The binder, a nanobody, covered a largely hydrophobic surface of helix, strand and loop on a ChsH2 rubredoxin-like zinc ribbon domain-containing protein from Sulfolobaceae. All structures and binding effects described here were computed, not measured.

Target sequence: MNLNEIIQTYYEYFNKEKLPYIKCTNCGHVFYYPRAICPKCLSKKLLIMESKGEGEIYSETKFVNEKGQVTIVGLIKLEEGFMIYANILTNRLEDVSMNKKVKVKFKEVIKEQKFPFFTTIS

Starting nanobody: QLQLVESGGGLVQAGGSLRLSCTASGSSFMMGWFRQGPGKEREFVAYIRLFGGSTYYADSVKGRFTISRDNAKNTLYLQMNSLKSEDTAVYYCAASTSFGFGPFTVWGKGTRVTVSS

Here is the predicted structure of the unmutated complex.
Amino acid sequence: MNLNEIIQTYYEYFNKEKLPYIKCTNCGHVFYYPRAICPKCLSKKLLIMESKGEGEIYSETKFVNEKGQVTIVGLIKLEEGFMIYANILTNRLEDVSMNKKVKVKFKEVIKEQKFPFFTTIS
Amino acid sequence: QLQLVESGGGLVQAGGSLRLSCTASGSSFMMGWFRQGPGKEREFVAYIRLFGGSTYYADSVKGRFTISRDNAKNTLYLQMNSLKSEDTAVYYCAASTSFGFGPFTVWGKGTRVTVSS
Repeated sequence: MNLNEIIQTYYEYFNKEKLPYIKCTNCGHVFYYPRAICPKCLSKKLLIMESKGEGEIYSETKFVNEKGQVTIVGLIKLEEGFMIYANILTNRLEDVSMNKKVKVKFKEVIKEQKFPFFTTIS
Repeated sequence: QLQLVESGGGLVQAGGSLRLSCTASGSSFMMGWFRQGPGKEREFVAYIRLFGGSTYYADSVKGRFTISRDNAKNTLYLQMNSLKSEDTAVYYCAASTSFGFGPFTVWGKGTRVTVSS
């Protein structure tokens, strides 16, 4: 599978409200950012997997825009062992901190294209 | 660092046509056109998926505008036909470099289109 096919599959997964990730079948390494070669062992033997979309906040940065809307960007560690850098949606800043549990959600951000976001879970 | 440069804007009479170009300095996953009219917020116009070539349009331009890409030249086009005064705007090229923030994270400086009646 070449890089173009991997990227297309990612965007198709987002529209189906599925979170993809990549597993190297040679060494077992898991990662998110699309690549055609395993970053650990350089093998081309890669599978696109579906994550449960559950993990925890590893780090975050918070800001409030001029309309009072809260935007949080975070590094999320998924239970499958990979990291994703993404938006965290919250109405309450106190609900977002390191090690909080999160689950992926999907929103249509432009016509006919959904993208992943994360929300806290109790 | 990905850079986008638009060209092809200008003054055109209503009912006329104009073709915009956007040259990219590197790879992208999706490319699109947005526009900002006087006193308005920036709005979506069209985008194309790099792989598979699927195209998507705002309702206000569907049937009049055509987005396309020349992969060999790394260039995005917007063919604008049957132009109306409400199409007057600065047109921005945008490209996707993200899998976690929404699709369009890199932007050009824009090219002005003025449609006279």

Residues are numbered sequentially along each chain, not by an antibody scheme. Every substitution was made in the binder, on the best design so far, called the template.

## Mutant 1

Phenylalanine 51 went to methionine, threonine 97 to serine and glycine 102 to arginine. Phe51 had rested against target Asn4, while Thr97 grazed Tyr33 and Gly102 grazed Val109 and Phe115. According to the structural model, the combination decreased binding. No reliable pose emerged to explain why, and the template stayed.

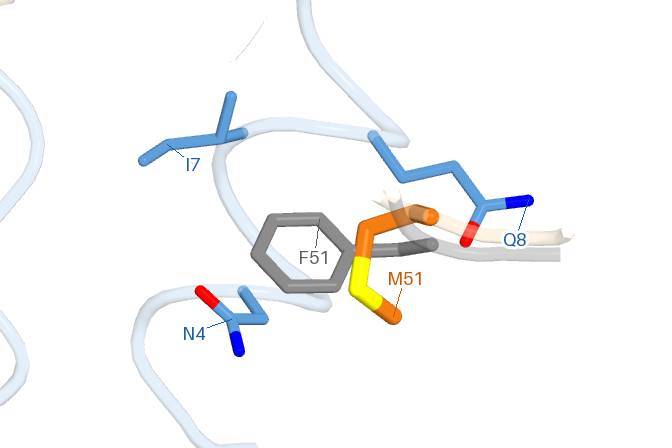
Phenylalanine 51 to methionine, with the old side chain gray, the new one orange, and target Asn4, Ile7 and Gln8 blue. Only one of the repeated predictions is pictured each time, with dashes for its possible hydrogen bonds; the text goes by what most predictions agree on, which may be fewer bonds.

## Mutant 2

Leucine 50, which had no stable target contact, became valine, and serine 98, whose backbone hydrogen-bonded to target Tyr11, became arginine. Predicted binding was stronger, and this became the template. Neither new residue touched the target consistently, so the benefit may have been indirect: binder Met30 gained target Phe115, and binder Arg49 gained Gln8 and Tyr11, although contacts with target Tyr32 and the Glu112 backbone were lost.

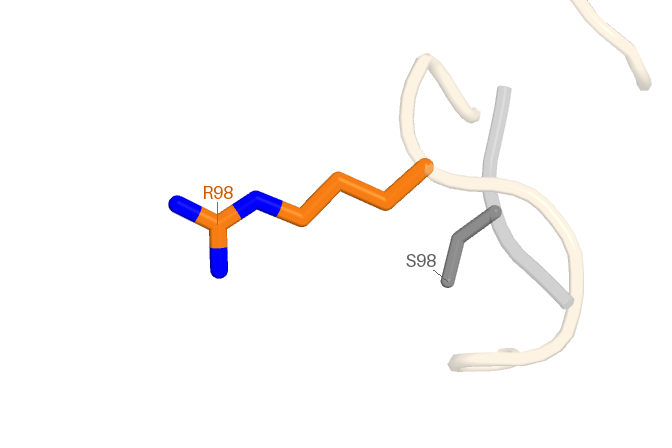
Serine 98 to arginine, with no target residue near enough to draw.

## Mutant 3

Glycine 52 went to threonine, phenylalanine 99 to leucine and phenylalanine 101 to valine. The Gly52 backbone had bonded to target Asn4. Phe99 had nestled among target Tyr10, Tyr11, Phe14, Tyr33 and Pro34, and Phe101 against Val73, Tyr85 and Ala86. The mutant was expected to bind far less avidly than the template. It could not be placed reliably, but smaller side chains plausibly underfilled both hydrophobic sites.

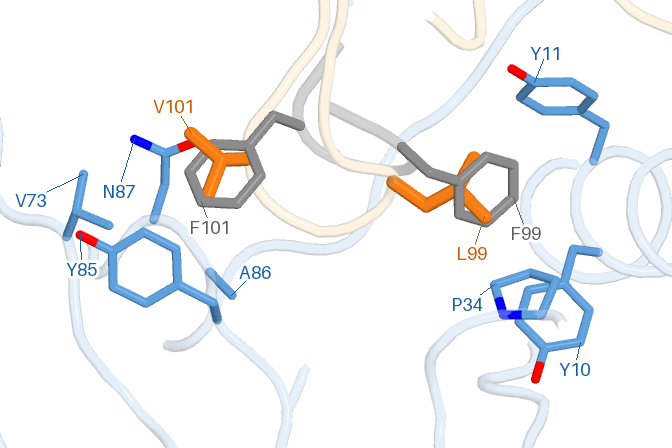
Phenylalanine 99 to leucine and phenylalanine 101 to valine, with target Tyr10, Tyr11, Pro34, Val73 and Tyr85.

## Mutant 4

Phenylalanine 99, in its aromatic pocket, became tyrosine, and phenylalanine 104, against target Ile110, became leucine. In the model, binding fell sharply. The pose was uncertain; burying a hydroxyl or covering Ile110 less fully could have been responsible.

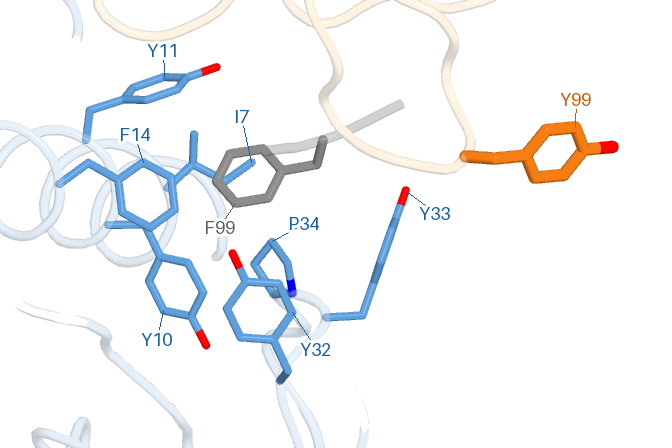
Phenylalanine 99 to tyrosine, overlaid on the template's pose among target Tyr10, Tyr11, Phe14, Tyr33 and Pro34.

## Mutant 5

Phenylalanine 29, which lay against target Ile7, went to tyrosine. Predicted binding was about the same, so the template stayed. Tyr29 only brushed target Ile7 and Tyr11, and binder Phe99 lost Tyr33, but the hydroxyl appeared tolerable.

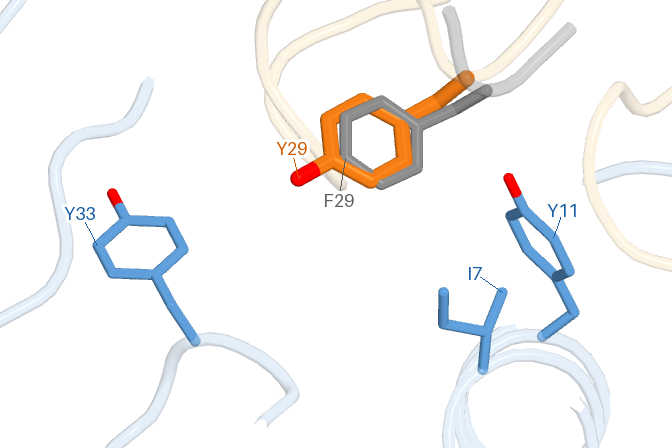
Phenylalanine 29 to tyrosine, beside target Ile7, Tyr11 and Tyr33.

## Mutant 6

Tyrosine 56, resting on target Glu112, went to isoleucine. This mutant was expected to bind more avidly and became the template. Ile56 touched both Lys111 and Glu112, suggesting that a compact, branched side chain fitted this target loop better. Binder Arg49 regained its bond to the Glu112 backbone, while bonds to target Gln8 disappeared.

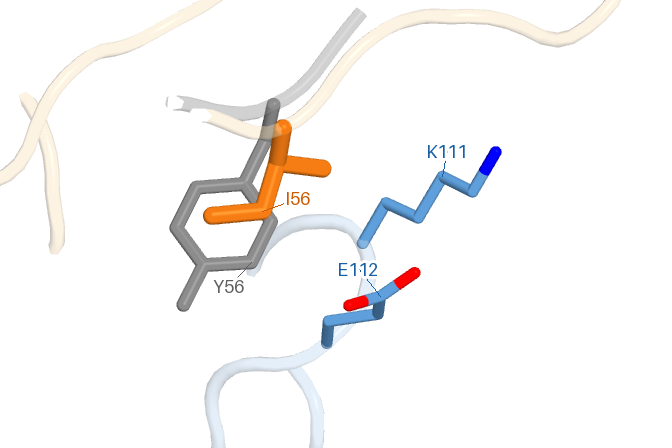
Tyrosine 56 to isoleucine, beside target Lys111 and Glu112.

## Mutant 7

Glycine 52, bonded through its backbone to target Asn4, went to threonine alone. The model showed binding essentially unaffected, and the template stayed. Thr52 met target Gln8 while the binder's Phe51 backbone took over the Asn4 bond, apparently an even exchange.

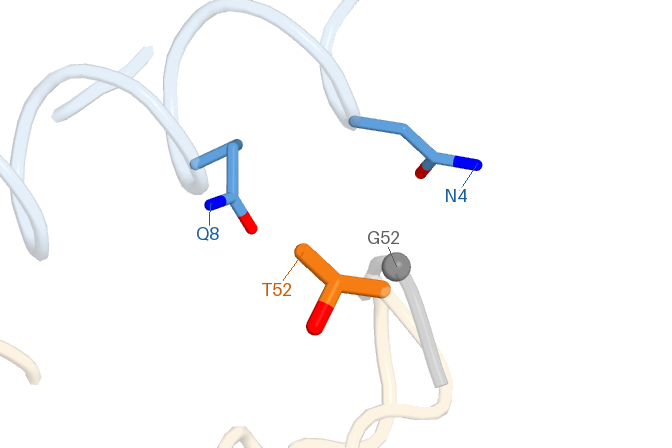
Glycine 52 to threonine, near target Asn4 and Gln8.

## Mutant 8

Tyrosine 47 went to glutamate, glycine 52 to arginine and glycine 102 to leucine. Tyr47 had covered target Ile110 and bonded to the Lys111 backbone, Gly52 had bonded to Asn4, and Gly102 had skimmed Phe115. Binding was predicted to be much weaker. With no dependable pose, placing a charge beside hydrophobic Ile110 was only one possible cause.

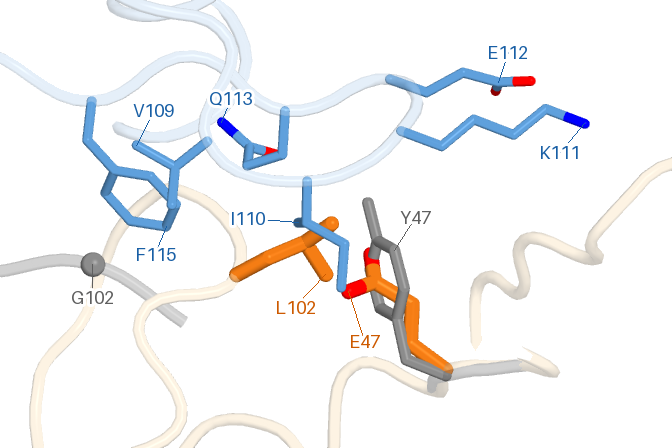
Glycine 102 to leucine and tyrosine 47 to glutamate, overlaid on the template's pose near target Val109 through Gln113 and Phe115.

## Mutant 9

Tyrosine 47 became arginine, isoleucine 56 tryptophan and phenylalanine 104 tyrosine. Together the old residues had covered target Ile110, Lys111 and Glu112. The mutant was expected to bind far less avidly. Arg47 and Tyr104 preserved their predecessors' contacts, but Trp56 lost Lys111, binder Phe44 lost Ile110, and binder Met30 lost Gln113 and Phe115. Added bulk may have disturbed the surrounding fit.

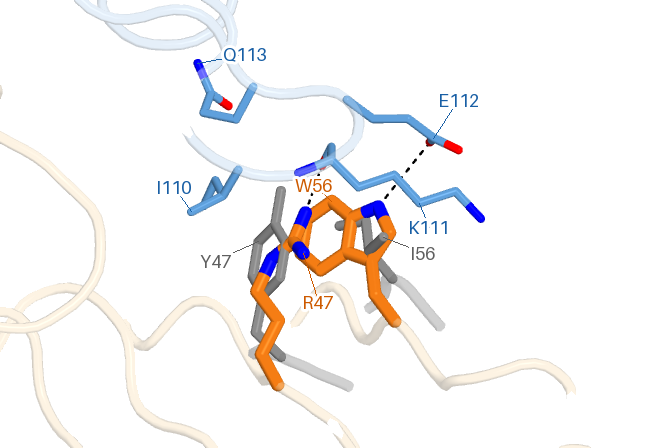
Tyrosine 47 to arginine and isoleucine 56 to tryptophan, along target Ile110 through Gln113.

## Mutant 10

Methionine 30, which bridged target Tyr11, Gln113 and Phe115, went to glycine, and glycine 102, skimming Phe115, went to proline. According to the model, binding decreased greatly. Pro102 reached target Asn87, but Gly30 made no lasting contact, and bonds to the target's Lys111 and Glu112 backbone vanished. Removing methionine probably left a gap, though proline could also have distorted its loop.

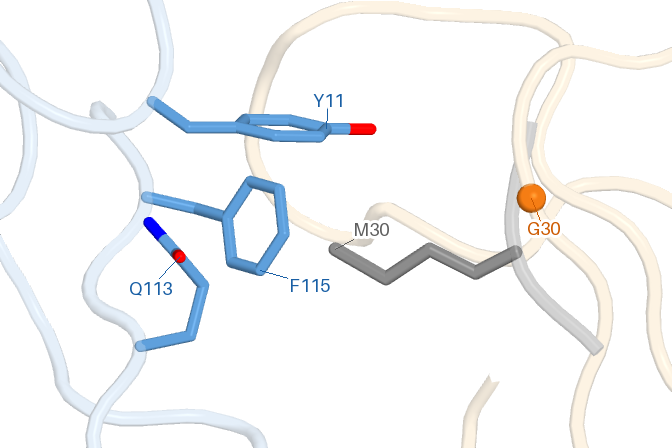
Methionine 30 to glycine, facing target Tyr11, Gln113 and Phe115.

## Mutant 11

Phenylalanine 29, against target Ile7, went to leucine. Predicted binding was much weaker. Leu29 merely grazed Ile7 and Tyr11, and binder Arg49 lost its Glu112 bond. Since tyrosine had been tolerated with similarly light contacts, ring shape seemed to matter more than hydrophobicity alone.

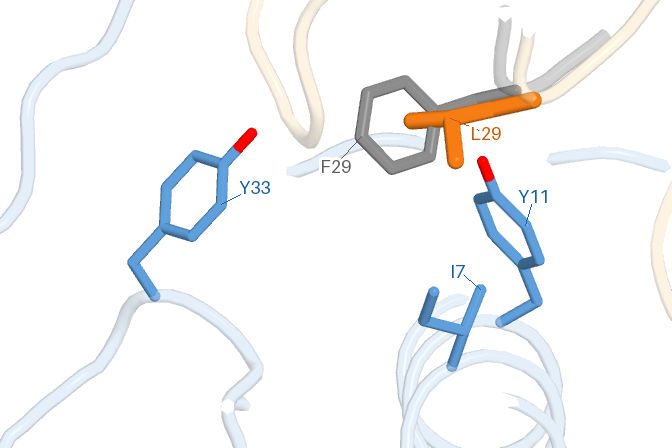
Phenylalanine 29 to leucine, beside target Ile7, Tyr11 and Tyr33.

## Mutant 12

Phenylalanine 29, still against target Ile7, went to serine. The mutant was expected to bind far less avidly. Ser29 touched and hydrogen-bonded to target Tyr11 but left Ile7, and the new bond apparently could not repay the loss of the ring.

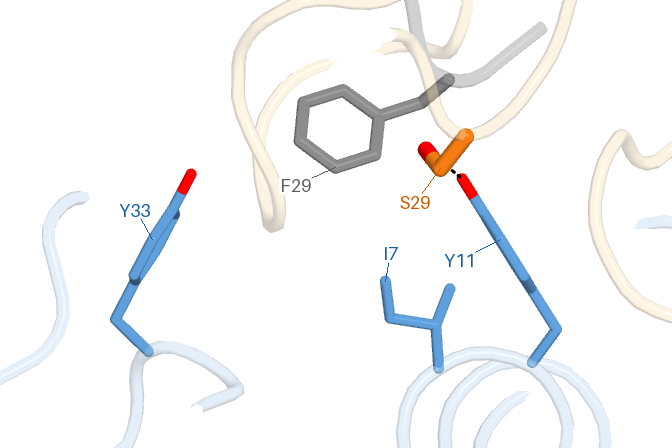
Phenylalanine 29 to serine, beside target Ile7, Tyr11 and Tyr33.

## Mutant 13

Phenylalanine 99, enclosed by target Tyr10, Tyr11, Phe14, Tyr33 and Pro34, went to glutamine. In the model, this single substitution greatly decreased binding. No trustworthy pose resulted, but a polar amide was probably a poor partner for so many rings.

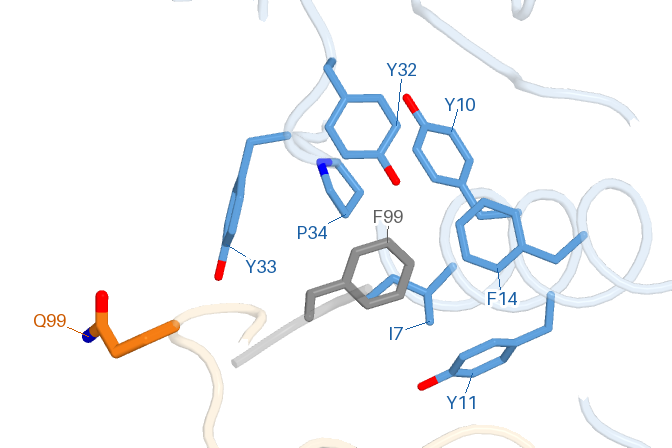
Phenylalanine 99 to glutamine, overlaid on the template's pose among target Tyr10, Tyr11, Phe14, Tyr33 and Pro34.

## Mutant 14

Phenylalanine 29 went to tyrosine, arginine 49 to phenylalanine and glycine 102 to methionine. Arg49 had leaned on target Tyr11 and bonded to Gln113 and the Glu112 backbone; Phe29 had touched Ile7, and Gly102 had skimmed Phe115. Predicted binding was stronger, making this the template.

Phe49 lay against target Tyr11 and Gln113, Tyr29 kept Ile7, and Met102 brushed Asn87, Phe115 and Phe117. Binder Arg98 also reached target Tyr85. Because Tyr29 alone had earlier been neutral, nonpolar packing at 49 or 102 was the likelier source, though neither was tested separately.

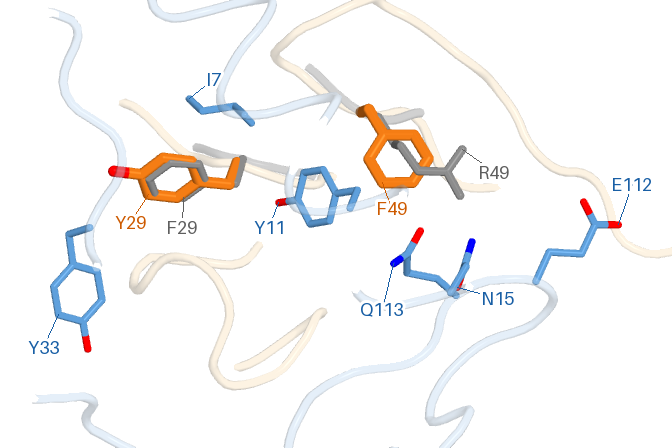
Arginine 49 to phenylalanine and phenylalanine 29 to tyrosine, with target Ile7, Tyr11, Glu112 and Gln113.

## Mutant 15

Phenylalanine 101, against target Val73, Tyr85, Ala86 and Asn87, became tryptophan, and phenylalanine 104, against Ile110, became aspartate. The mutant was expected to bind far less avidly. Its pose was unresolved, leaving an oversized ring and a charge beside Ile110 as possible causes.

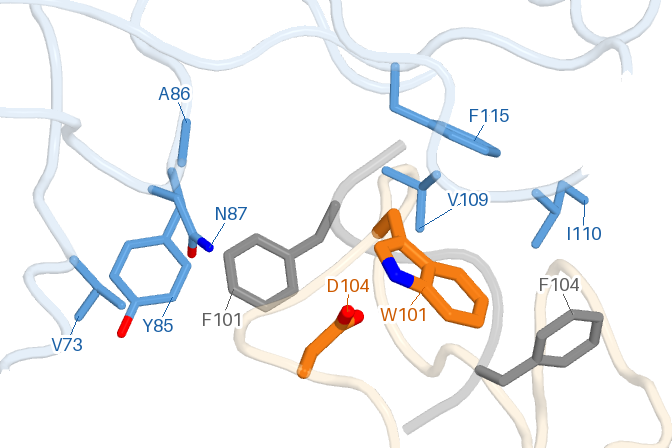
Phenylalanine 101 to tryptophan and phenylalanine 104 to aspartate, with target Val73, Tyr85, Ala86, Asn87 and Ile110.

## Mutant 16

Phenylalanine 49, against target Tyr11 and Gln113, went to asparagine, and arginine 98, against Tyr85, went to lysine. According to the model, binding dropped steeply. Lys98 retained Tyr85, whereas Asn49 kept Tyr11 and bonded to target Gln8 but lost Gln113. The smaller, polar residue at 49 therefore seemed the likelier cause.

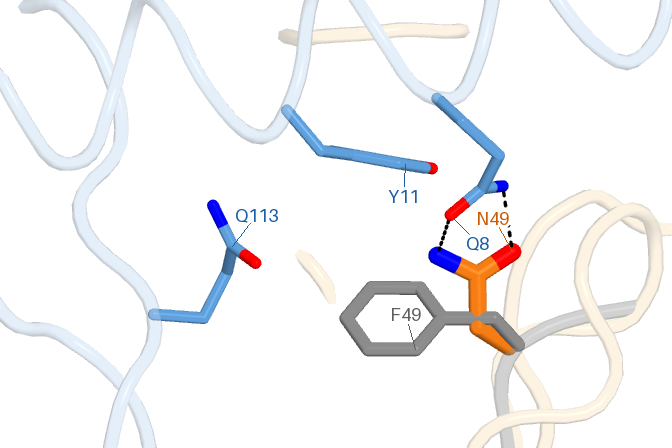
Phenylalanine 49 to asparagine, near target Gln8, Tyr11 and Gln113.

## The final template

Mutant 14 was the best overall, with a confidently modelled interface and predicted binding far better than the start's. It carried Val50 and Arg98 from mutant 2, Ile56 from mutant 6, and its own Tyr29, Phe49 and Met102.

Final nanobody: QLQLVESGGGLVQAGGSLRLSCTASGSSYMMGWFRQGPGKEREFVAYIFVFGGSTIYADSVKGRFTISRDNAKNTLYLQMNSLKSEDTAVYYCAASTRFGFMPFTVWGKGTRVTVSS

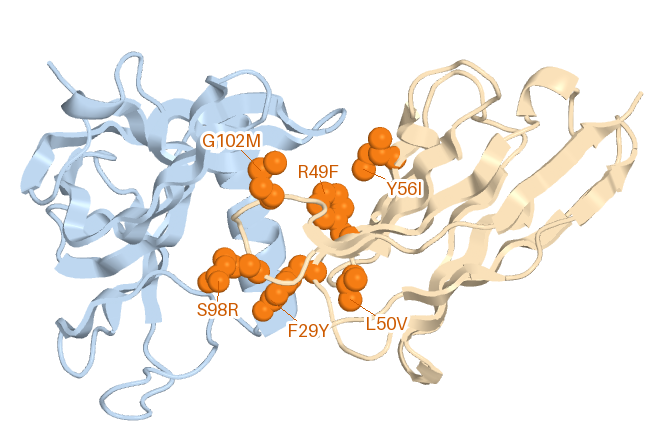
The final complex, with the target pale blue, the binder pale orange and side chains differing from the start as orange spheres.

The predictions favored close-fitting nonpolar contacts. Single substitutions gave the firmest guidance: phenylalanine at binder position 99 for the target's aromatic pocket, phenylalanine or tyrosine at 29 beside target Ile7, and isoleucine over tyrosine at 56 against Lys111 and Glu112.

Combined substitutions suggested, less certainly, keeping binder Met30 and Phe49 around target Tyr11, Phe101 on the strand patch around Tyr85, and Tyr47 and Phe104 over Ile110. The changes to avoid were shrinking these anchors, placing charge against Ile110, and giving up an aromatic ring for a small polar side chain, even one that formed a new hydrogen bond.